How can a small protein cover greasy side chains while also satisfying the exposed backbone groups beside them? That is the problem posed by this site on a tRNA-binding domain-containing protein from Actinomycetota, where leucines, isoleucines and valines lie among strand edges and charged loops. The starting point is a 69-residue minibinder. All structures and binding effects described here are computed, not measured.

Target sequence: MEPAQAIQELDLVIGRVTSVAVHPGARGPSALLSLDLGGRGSREAPLPIAPDEAEKLVGSQVVCALGKEDAVVLAVHPHDAGLVLIRPDQEVEDGSPIA

Starting binder: QRRKYDYVDVPWYSKETGEWLSVEVDMNDSEEEIKEKVKQLEGEDSFIKLIIYIHLLILNGYISGLKIR

Predicted starting complex, target first:
Amino acid sequence: MEPAQAIQELDLVIGRVTSVAVHPGARGPSALLSLDLGGRGSREAPLPIAPDEAEKLVGSQVVCALGKEDAVVLAVHPHDAGLVLIRPDQEVEDGSPIA
Amino acid sequence: QRRKYDYVDVPWYSKETGEWLSVEVDMNDSEEEIKEKVKQLEGEDSFIKLIIYIHLLILNGYISGLKIR
Repeated sequence: MEPAQAIQELDLVIGRVTSVAVHPGARGPSALLSLDLGGRGSREAPLPIAPDEAEKLVGSQVVCALGKEDAVVLAVHPHDAGLVLIRPDQEVEDGSPIA
Repeated sequence: QRRKYDYVDVPWYSKETGEWLSVEVDMNDSEEEIKEKVKQLEGEDSFIKLIIYIHLLILNGYISGLKIR
């Protein structure tokens, strides 16, 4: 699959973390982020870190992939480091598409 | 200073089990190597495979305007 096709098949947008909640039913560290998508509304997305660690993200922008009713925040775990997120190079309008 | 990572785990959440799952990815993988790793994720739905694939594309620099922090 070519990169442009993958981007087209995923709805990738910039969201701003507005609040954090405990992730009910999750095993191990997990938080639910509330994401402001500007004109596209808001979504919740899970992140594999404890809620108090996730609180440090409030106010920052992240890249998320939108499903039908949910979202996935793009993040990776490097070997020997904590979770790192994929972010815009500079602040953009909330809800901006990645294209 | 940008940190260099040789390998990363790409996580996703399983609503069915309540567990976080992951796949290990080499940060220096070519596009062909990325496609093979995604192909080997048997039993995963197409949305999750796309999510993993887009992470790999971003990490290998195919999408501009993004950073890893």

Each design is made from the best one so far, called the parent sequence, and is compared with it. Replacements are always in the binder.

## Design 1: position 5

Would p.Tyr5Pro be worth keeping for binding purposes? Not especially; predicted binding barely changes. Tyr5, in a binder loop, rests against target Pro78, whereas proline finds no lasting partner. That contact appears dispensable, and the parent sequence stays.

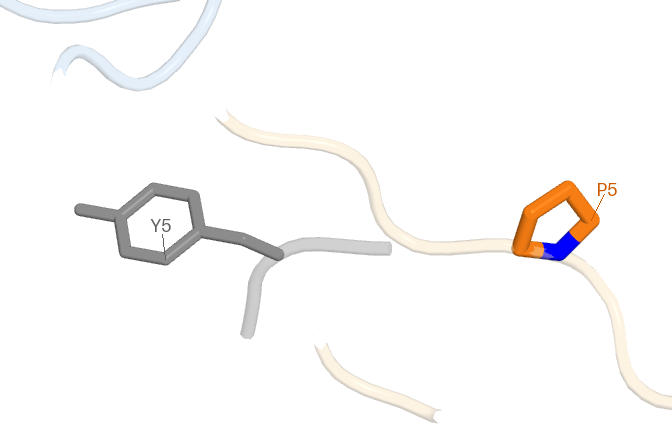
The site of p.Tyr5Pro, with the old binder laid onto the new pose, the old side chain gray and the new one orange; target residues, blue in other close-ups, are too distant to draw. Dashes in these pictures mark polar contacts in a single prediction; some don't hold up in repeat predictions, and the text doesn't count them.

## Design 2: positions 57 and 67

How does the p.Leu57Val + p.Lys67Met variant bind compared with the parent sequence? It is predicted to bind about as well, and is not kept. In binder helix 2, valine loses leucine's contact with target Pro3. In strand 3, methionine gives up lysine's backbone hydrogen bond to target Arg87 and its packing along Arg87 to Asp89. The contacts do not explain why this costs so little.

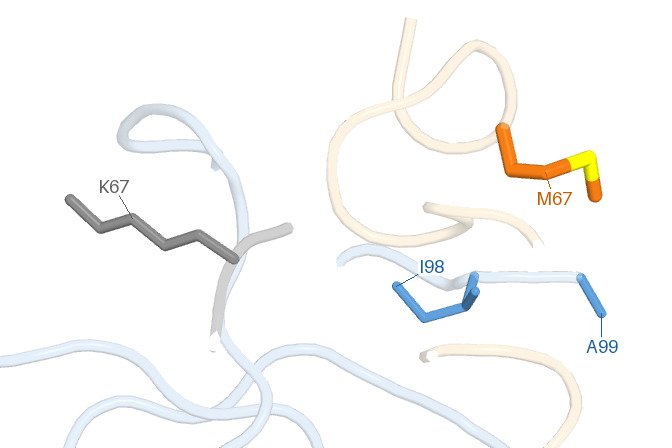
Target Ile98 and Ala99 near p.Lys67Met, with the old binder laid onto the new pose.

## Design 3: positions 35 and 62

Is p.Lys35Leu + p.Tyr62His expected to enhance or reduce affinity? It is expected to do neither, so the parent sequence stands. Lys35 in binder helix 1 touches target Met1, and the binder's loop residue Tyr62 touches target Pro3. Neither new side chain holds its contact, suggesting that these interactions contribute little.

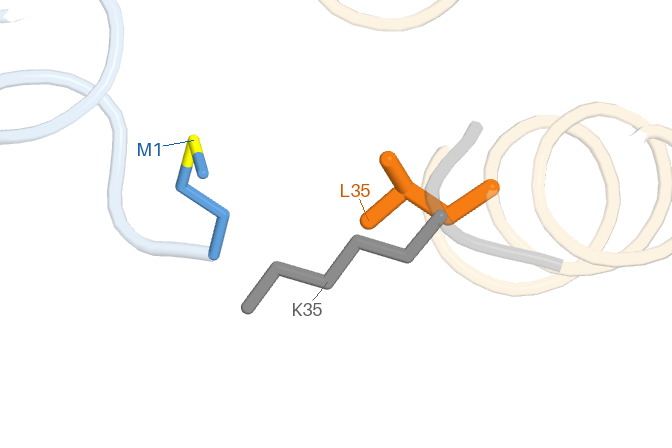
The p.Lys35Leu replacement beside target Met1.

## Design 4: position 3

If p.Arg3Tyr were made, would binding suffer? No, it is predicted to hold steady. Neither side chain at this binder loop position engages the target consistently, which probably explains the indifference. Arginine stays.

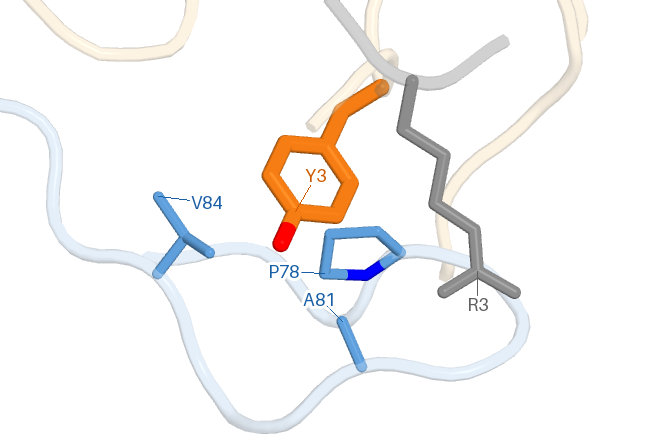
The p.Arg3Tyr replacement with target Pro78, Ala81 and Val84.

## Design 5: position 67

What is the expected binding outcome of p.Lys67Arg? Probably unchanged binding, so lysine remains. Arginine preserves the backbone hydrogen bond to target Arg87 and the contact with Asp89, but no longer lies against Arg87 or Pro88. Backbone bonds do not require a particular side chain, which may help explain the tolerance.

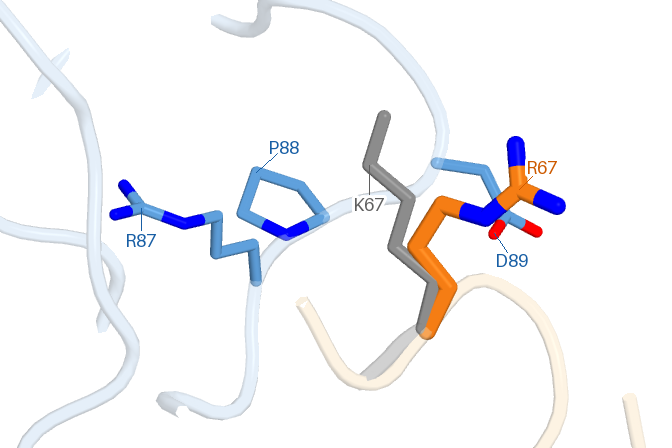
The p.Lys67Arg replacement with target Arg87, Pro88 and Asp89.

## Design 6: position 31

Would p.Glu31Ile be worth adopting? Not especially; computed binding hardly moves, and it is set aside. Glu31 in binder helix 1 sits near the like charge of target Glu2. Isoleucine removes that pairing and meets target Pro3, but any benefit may be offset as binder Lys35 and His55 lose some packing.

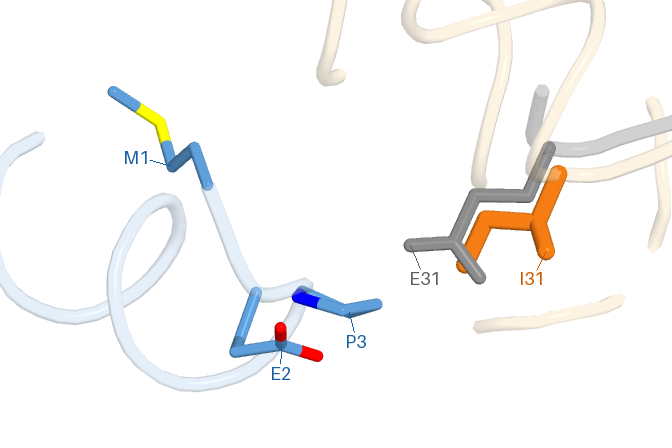
Target Met1, Glu2 and Pro3 around p.Glu31Ile.

## Design 7: position 11

How does p.Pro11Met compare with the parent sequence? It is modelled to bind much the same. Pro11 in binder strand 1 lies against target Pro48; methionine keeps that contact and also reaches target His77. The extra reach brings no evident advantage, and proline stays.

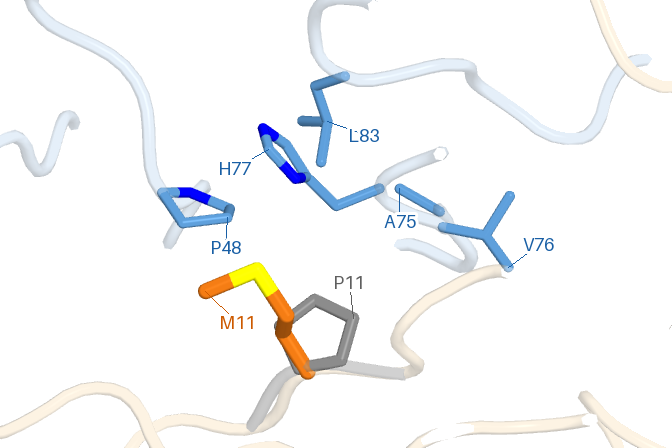
The p.Pro11Met replacement among target residues including Pro48 and His77.

## Design 8: positions 19, 66 and 68

Is p.Glu19Ile + p.Leu66Glu + p.Ile68Trp expected to enhance or reduce affinity? It is expected to reduce it, and is dropped. Binder strand 2 loses the salt bridge from Glu19 to target Arg27, along with the neighboring backbone bond from Gly18. In strand 3, positions 66 and 68 let go of target Ile86 and Val84, respectively. Glutamate plausibly suits that nonpolar surface poorly, but no single replacement can be blamed.

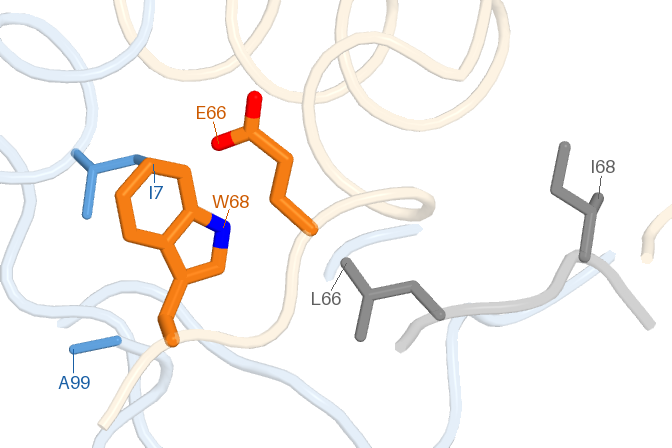
Target Ile7 and Ala99 near p.Leu66Glu + p.Ile68Trp, with the old binder laid onto the new pose.

## Design 9: positions 47 and 66

If p.Phe47Val + p.Leu66Tyr were made, would binding suffer? Yes, predicted binding suffers severely, and the parent sequence stays. Phe47 in binder helix 2 covers target Leu10, Leu66 and Gly67, while the binder's own Leu66 meets target Ile86. The variant cannot be placed reliably, so its contacts are unknown. Valine may be too small for its patch, tyrosine too bulky for its own, or both.

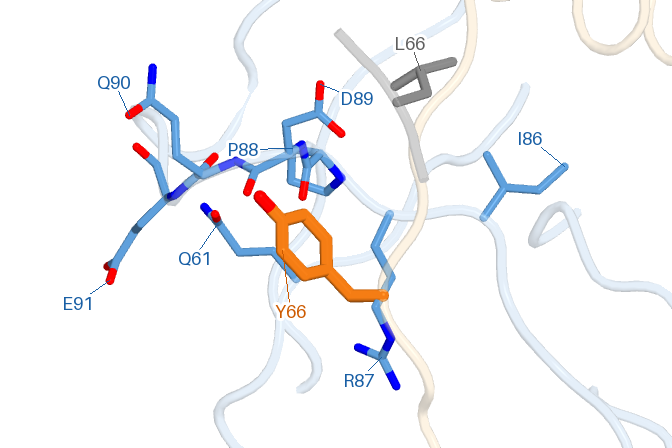
The p.Leu66Tyr replacement near target Gln61 and Ile86 to Glu91, with the variant laid onto the earlier design's pose.

## Design 10: position 55

What is the expected outcome of p.His55Thr? Probably improved binding, and this becomes the parent sequence. His55 in binder helix 2 presses against target Leu74, Ala75 and Val76 and hydrogen-bonds to the Ala75 backbone. Threonine only grazes those residues and target Ile86, while binder Ile63 gains a contact with target Ile98. Lighter local contact does not itself explain the gain; perhaps a smaller side chain lets the helix settle more comfortably.

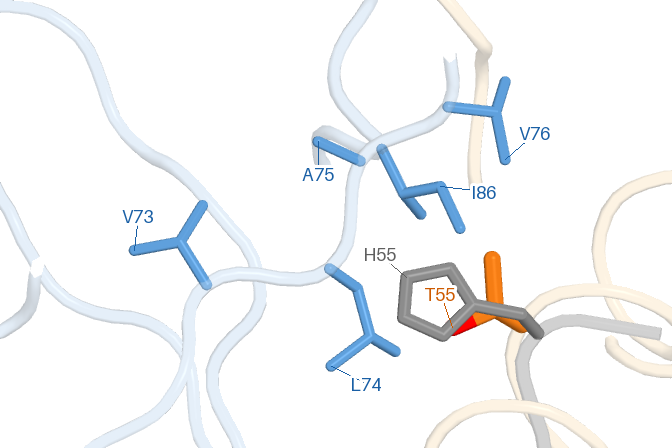
The p.His55Thr replacement with target Val73 to Val76 and Ile86.

## Design 11: positions 8 and 68

Would p.Val8Met + p.Ile68Lys be worth keeping? No, predicted binding declines sharply. Methionine in binder strand 1 retains valine's contacts with target Val76 and Pro78, and lysine still meets target Val84. Elsewhere, the binder loses some packing against target Pro3, Ile7 and Ile98, although binder Leu59 gains target Ile86. A charge against a nonpolar surface or crowding by methionine could be responsible.

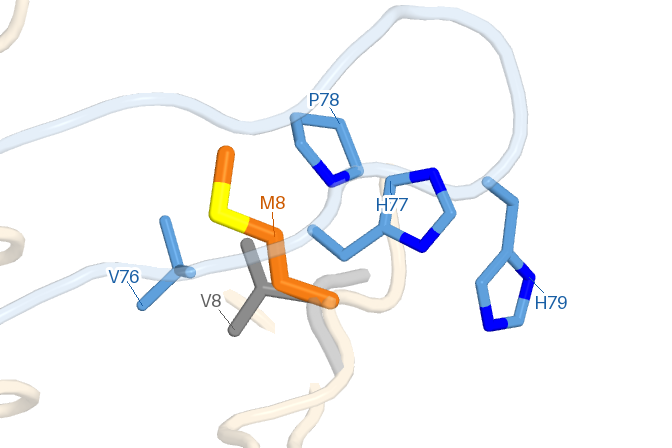
The p.Val8Met replacement beside target Val76 to His79.

## Design 12: positions 51 and 69

How does p.Ile51Thr + p.Arg69Ser bind relative to the parent sequence? It is predicted to bind more tightly, and both replacements are carried forward. Ile51 in binder helix 2 contacts target Leu10, Ala65 and Val72; threonine keeps only Val72, which binder Phe47 now also reaches. At the binder's end, serine preserves the backbone bond to target Leu85 and hydrogen-bonds to target Arg87, where arginine offers packing and a backbone-mediated bond. Removing a positive charge beside Arg87 may help, but neither replacement is tested alone.

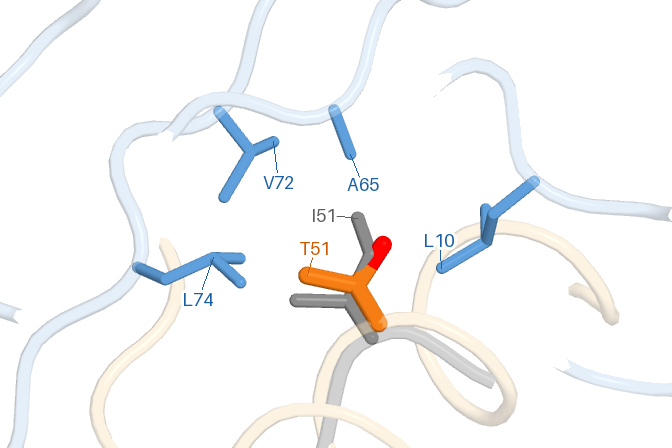
Target Leu10, Ala65, Val72 and Leu74 around p.Ile51Thr.

## Design 13: positions 5 and 24

Is p.Tyr5Ala + p.Glu24His expected to raise or lower affinity? It is expected to lower it, so the pair is discarded. Alanine trades tyrosine's packing against target Pro78 for glancing contact with His79 and Asp80. In binder strand 2, histidine loses glutamate's faint contact with target His79. Since proline can replace Tyr5 without evident cost, losing the ring alone seems an insufficient explanation.

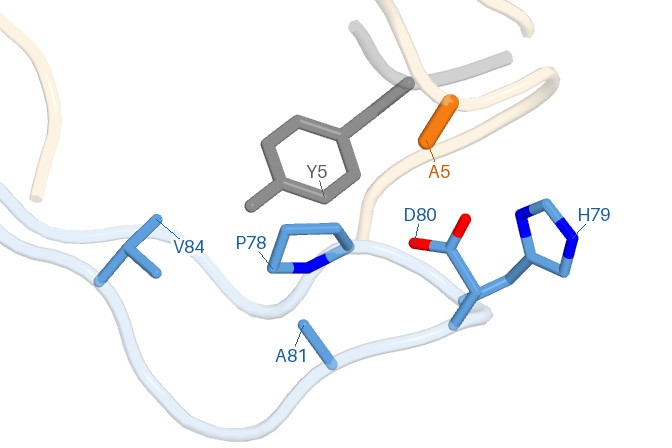
The p.Tyr5Ala replacement with target Pro78 to Ala81 and Val84.

## Design 14: positions 11 and 31

If p.Pro11Val + p.Glu31Val were made, would binding suffer? Yes, modelled binding falls steeply, and neither is kept. Binder Val11 still meets target Pro48, and position 31 loses only a light touch on target Pro3. However, the backbone bond between binder Gly18 and target Arg27 disappears, even as new hydrogen bonds form to target His79 and Met1. The binder's strands may shift, though the contacts hardly account for so large a drop.

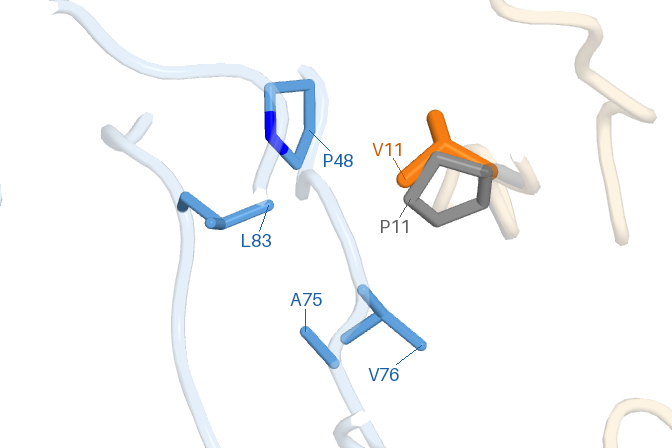
Target Pro48, Ala75, Val76 and Leu83 around p.Pro11Val.

## Design 15: position 68

What is the expected outcome of p.Ile68Ala? Probably unchanged binding, and isoleucine stays. Where isoleucine rests on target Val84, alanine merely brushes Val84 to Ile86. Binder Leu66 picks up target Val63 and Ile98, possibly in compensation. Bulk at position 68 therefore seems optional.

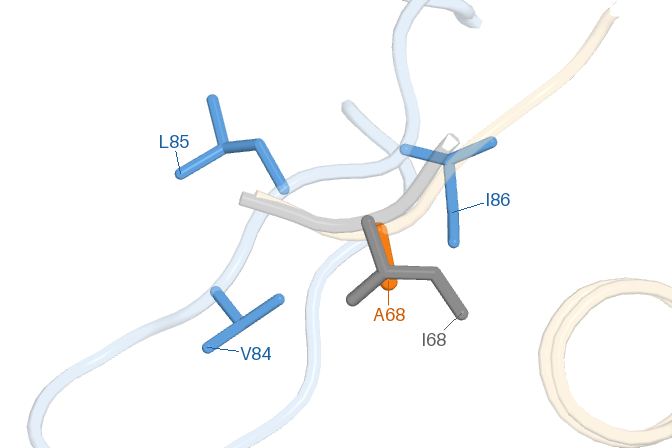
The p.Ile68Ala replacement with target Val84, Leu85 and Ile86.

## Design 16: position 50

Would p.Leu50Arg be worth adopting? Not especially; predicted binding is about level, so leucine remains. Leu50 in binder helix 2 contacts target Ala6, Glu9 and Leu10. Arginine lies along target Met1, Glu9 and Leu10 and forms a salt bridge with Glu9. The cost of drawing these charges away from water may cancel their attraction.

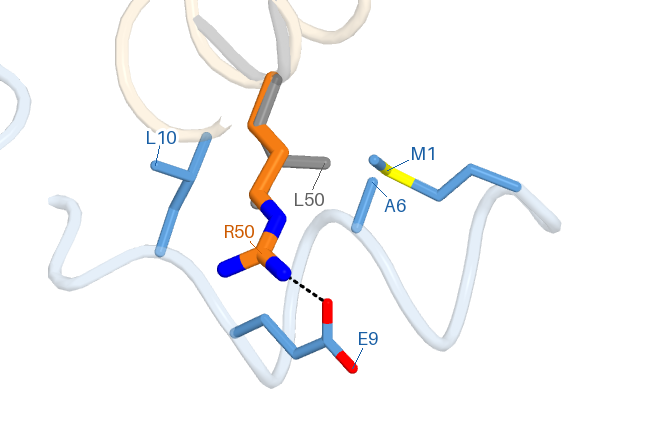
Target Met1, Ala6, Glu9 and Leu10 around p.Leu50Arg.

## Design 17: positions 13, 39 and 54

How does p.Tyr13Phe + p.Lys39Met + p.Ile54Val compare with the parent sequence? It is computed to bind more tightly, and all three replacements are kept. In binder strand 1, phenylalanine retains tyrosine's contacts with target His23, Ala26 and Pro46. Position 39 in helix 1 has no stable target partner before or after. In helix 2, valine keeps target Ala6, Ile7 and Leu10 but loses Leu12. With no new contact appearing, the source of the gain is unclear.

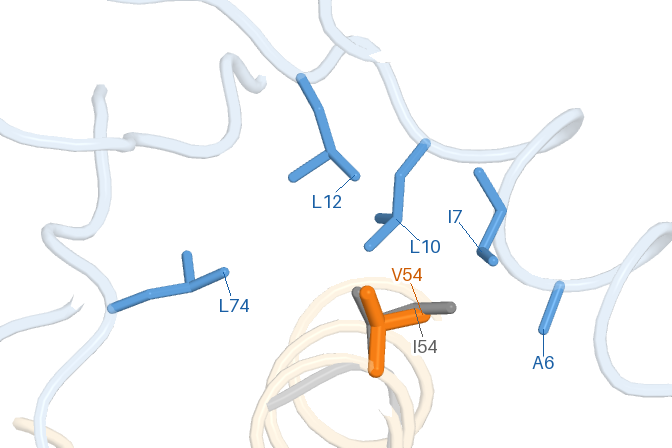
The p.Ile54Val replacement with target Ala6, Ile7, Leu10, Leu12 and Leu74.

## Design 18: position 7

Is p.Tyr7Ile expected to enhance or reduce affinity? Neither is expected, and tyrosine stays. Both residues, in binder strand 1, lean on target His79 and hydrogen-bond to it backbone to backbone, so the aromatic ring appears unnecessary.

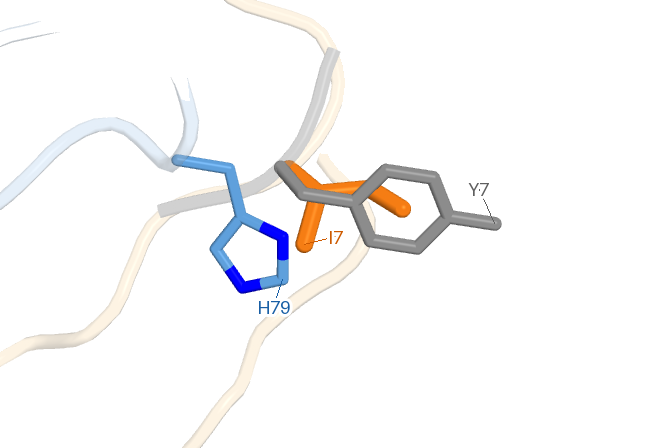
The p.Tyr7Ile replacement beside target His79.

## Design 19: positions 11, 20 and 57

If p.Pro11Ile + p.Trp20Glu + p.Leu57Arg were made, would binding suffer? Yes, it is predicted to weaken, and the parent sequence stands. Trp20 in binder strand 2 spreads over target Pro46, Leu47 and Pro48 and hydrogen-bonds to Ser30; glutamate only skims target Arg27, Ser30 and Pro48. Isoleucine keeps target Pro48 and adds His77, and arginine keeps target Pro3. Losing the tryptophan ring is a plausible cause, though not an isolated one, and binder Gly18 again loses its bond to target Arg27.

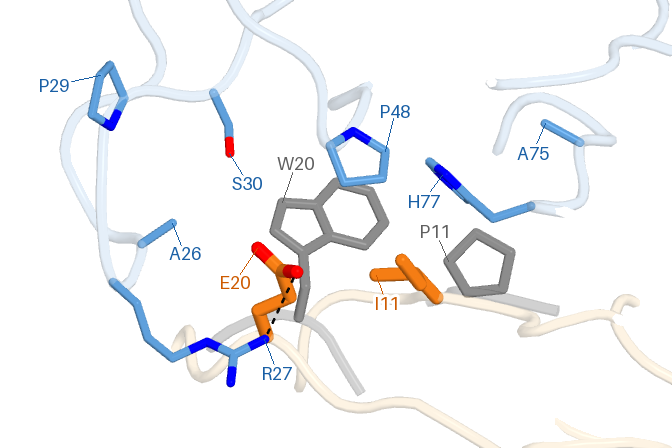
The p.Pro11Ile + p.Trp20Glu replacements among target residues including Arg27, Ser30, Pro48 and His77.

## What the predictions favor

The best design overall is design 17, which carries p.Tyr13Phe + p.Lys39Met + p.Ile51Thr + p.Ile54Val + p.His55Thr + p.Arg69Ser. It is predicted to bind far better than the starting binder, and its interface is modelled with confidence.

Final binder: QRRKYDYVDVPWFSKETGEWLSVEVDMNDSEEEIKEKVMQLEGEDSFIKLTIYVTLLILNGYISGLKIS

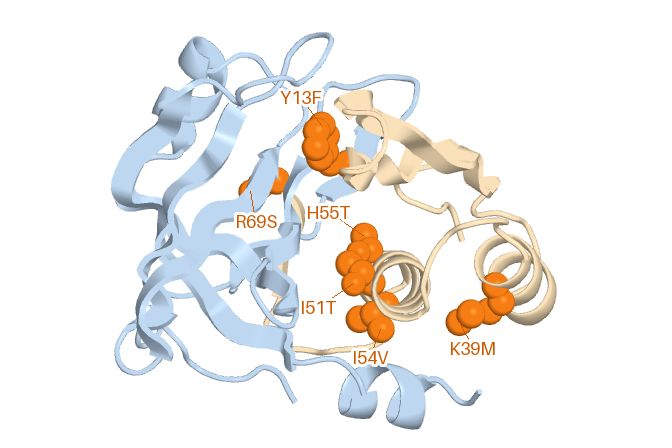
The whole final complex, with the target pale blue, the binder pale orange and the side chains that differ from the start as orange spheres.

The predictions favor a binder that pairs with the target's backbone in several places. Binder positions 7 and 9 bond to target His79 and His77, position 18 to Arg27, and positions 65, 67 and 69 to Asp89, Arg87 and Leu85. Of these, 7 and 67 tolerate other side chains, and the best design has a small, neutral residue at 69, beside target Arg87.

Nonpolar packing carries much of the rest. Binder Phe13 and Trp20 place aromatic rings around target Pro46, binder Phe47 covers target Leu10 and Val72, and binder Ile58 and Leu66 meet target Ile86. In the middle of helix 2, the predictions favor compact side chains: threonine at 55, the only gain traced to a single replacement, and less certainly threonine at 51 and valine at 54.

The changes to avoid all come from combined replacements, so each remains a suspect only. They include shrinking binder Phe47, replacing Trp20 with an acid, putting charge at 66 or 68 or tyrosine at 66, and swapping Pro11 for valine or isoleucine. An added salt bridge or a longer reach does not by itself improve predicted binding. What the predictions favor is intact backbone pairing, aromatic cover for the greasy patches, and modest side chains where the helix lies against the target.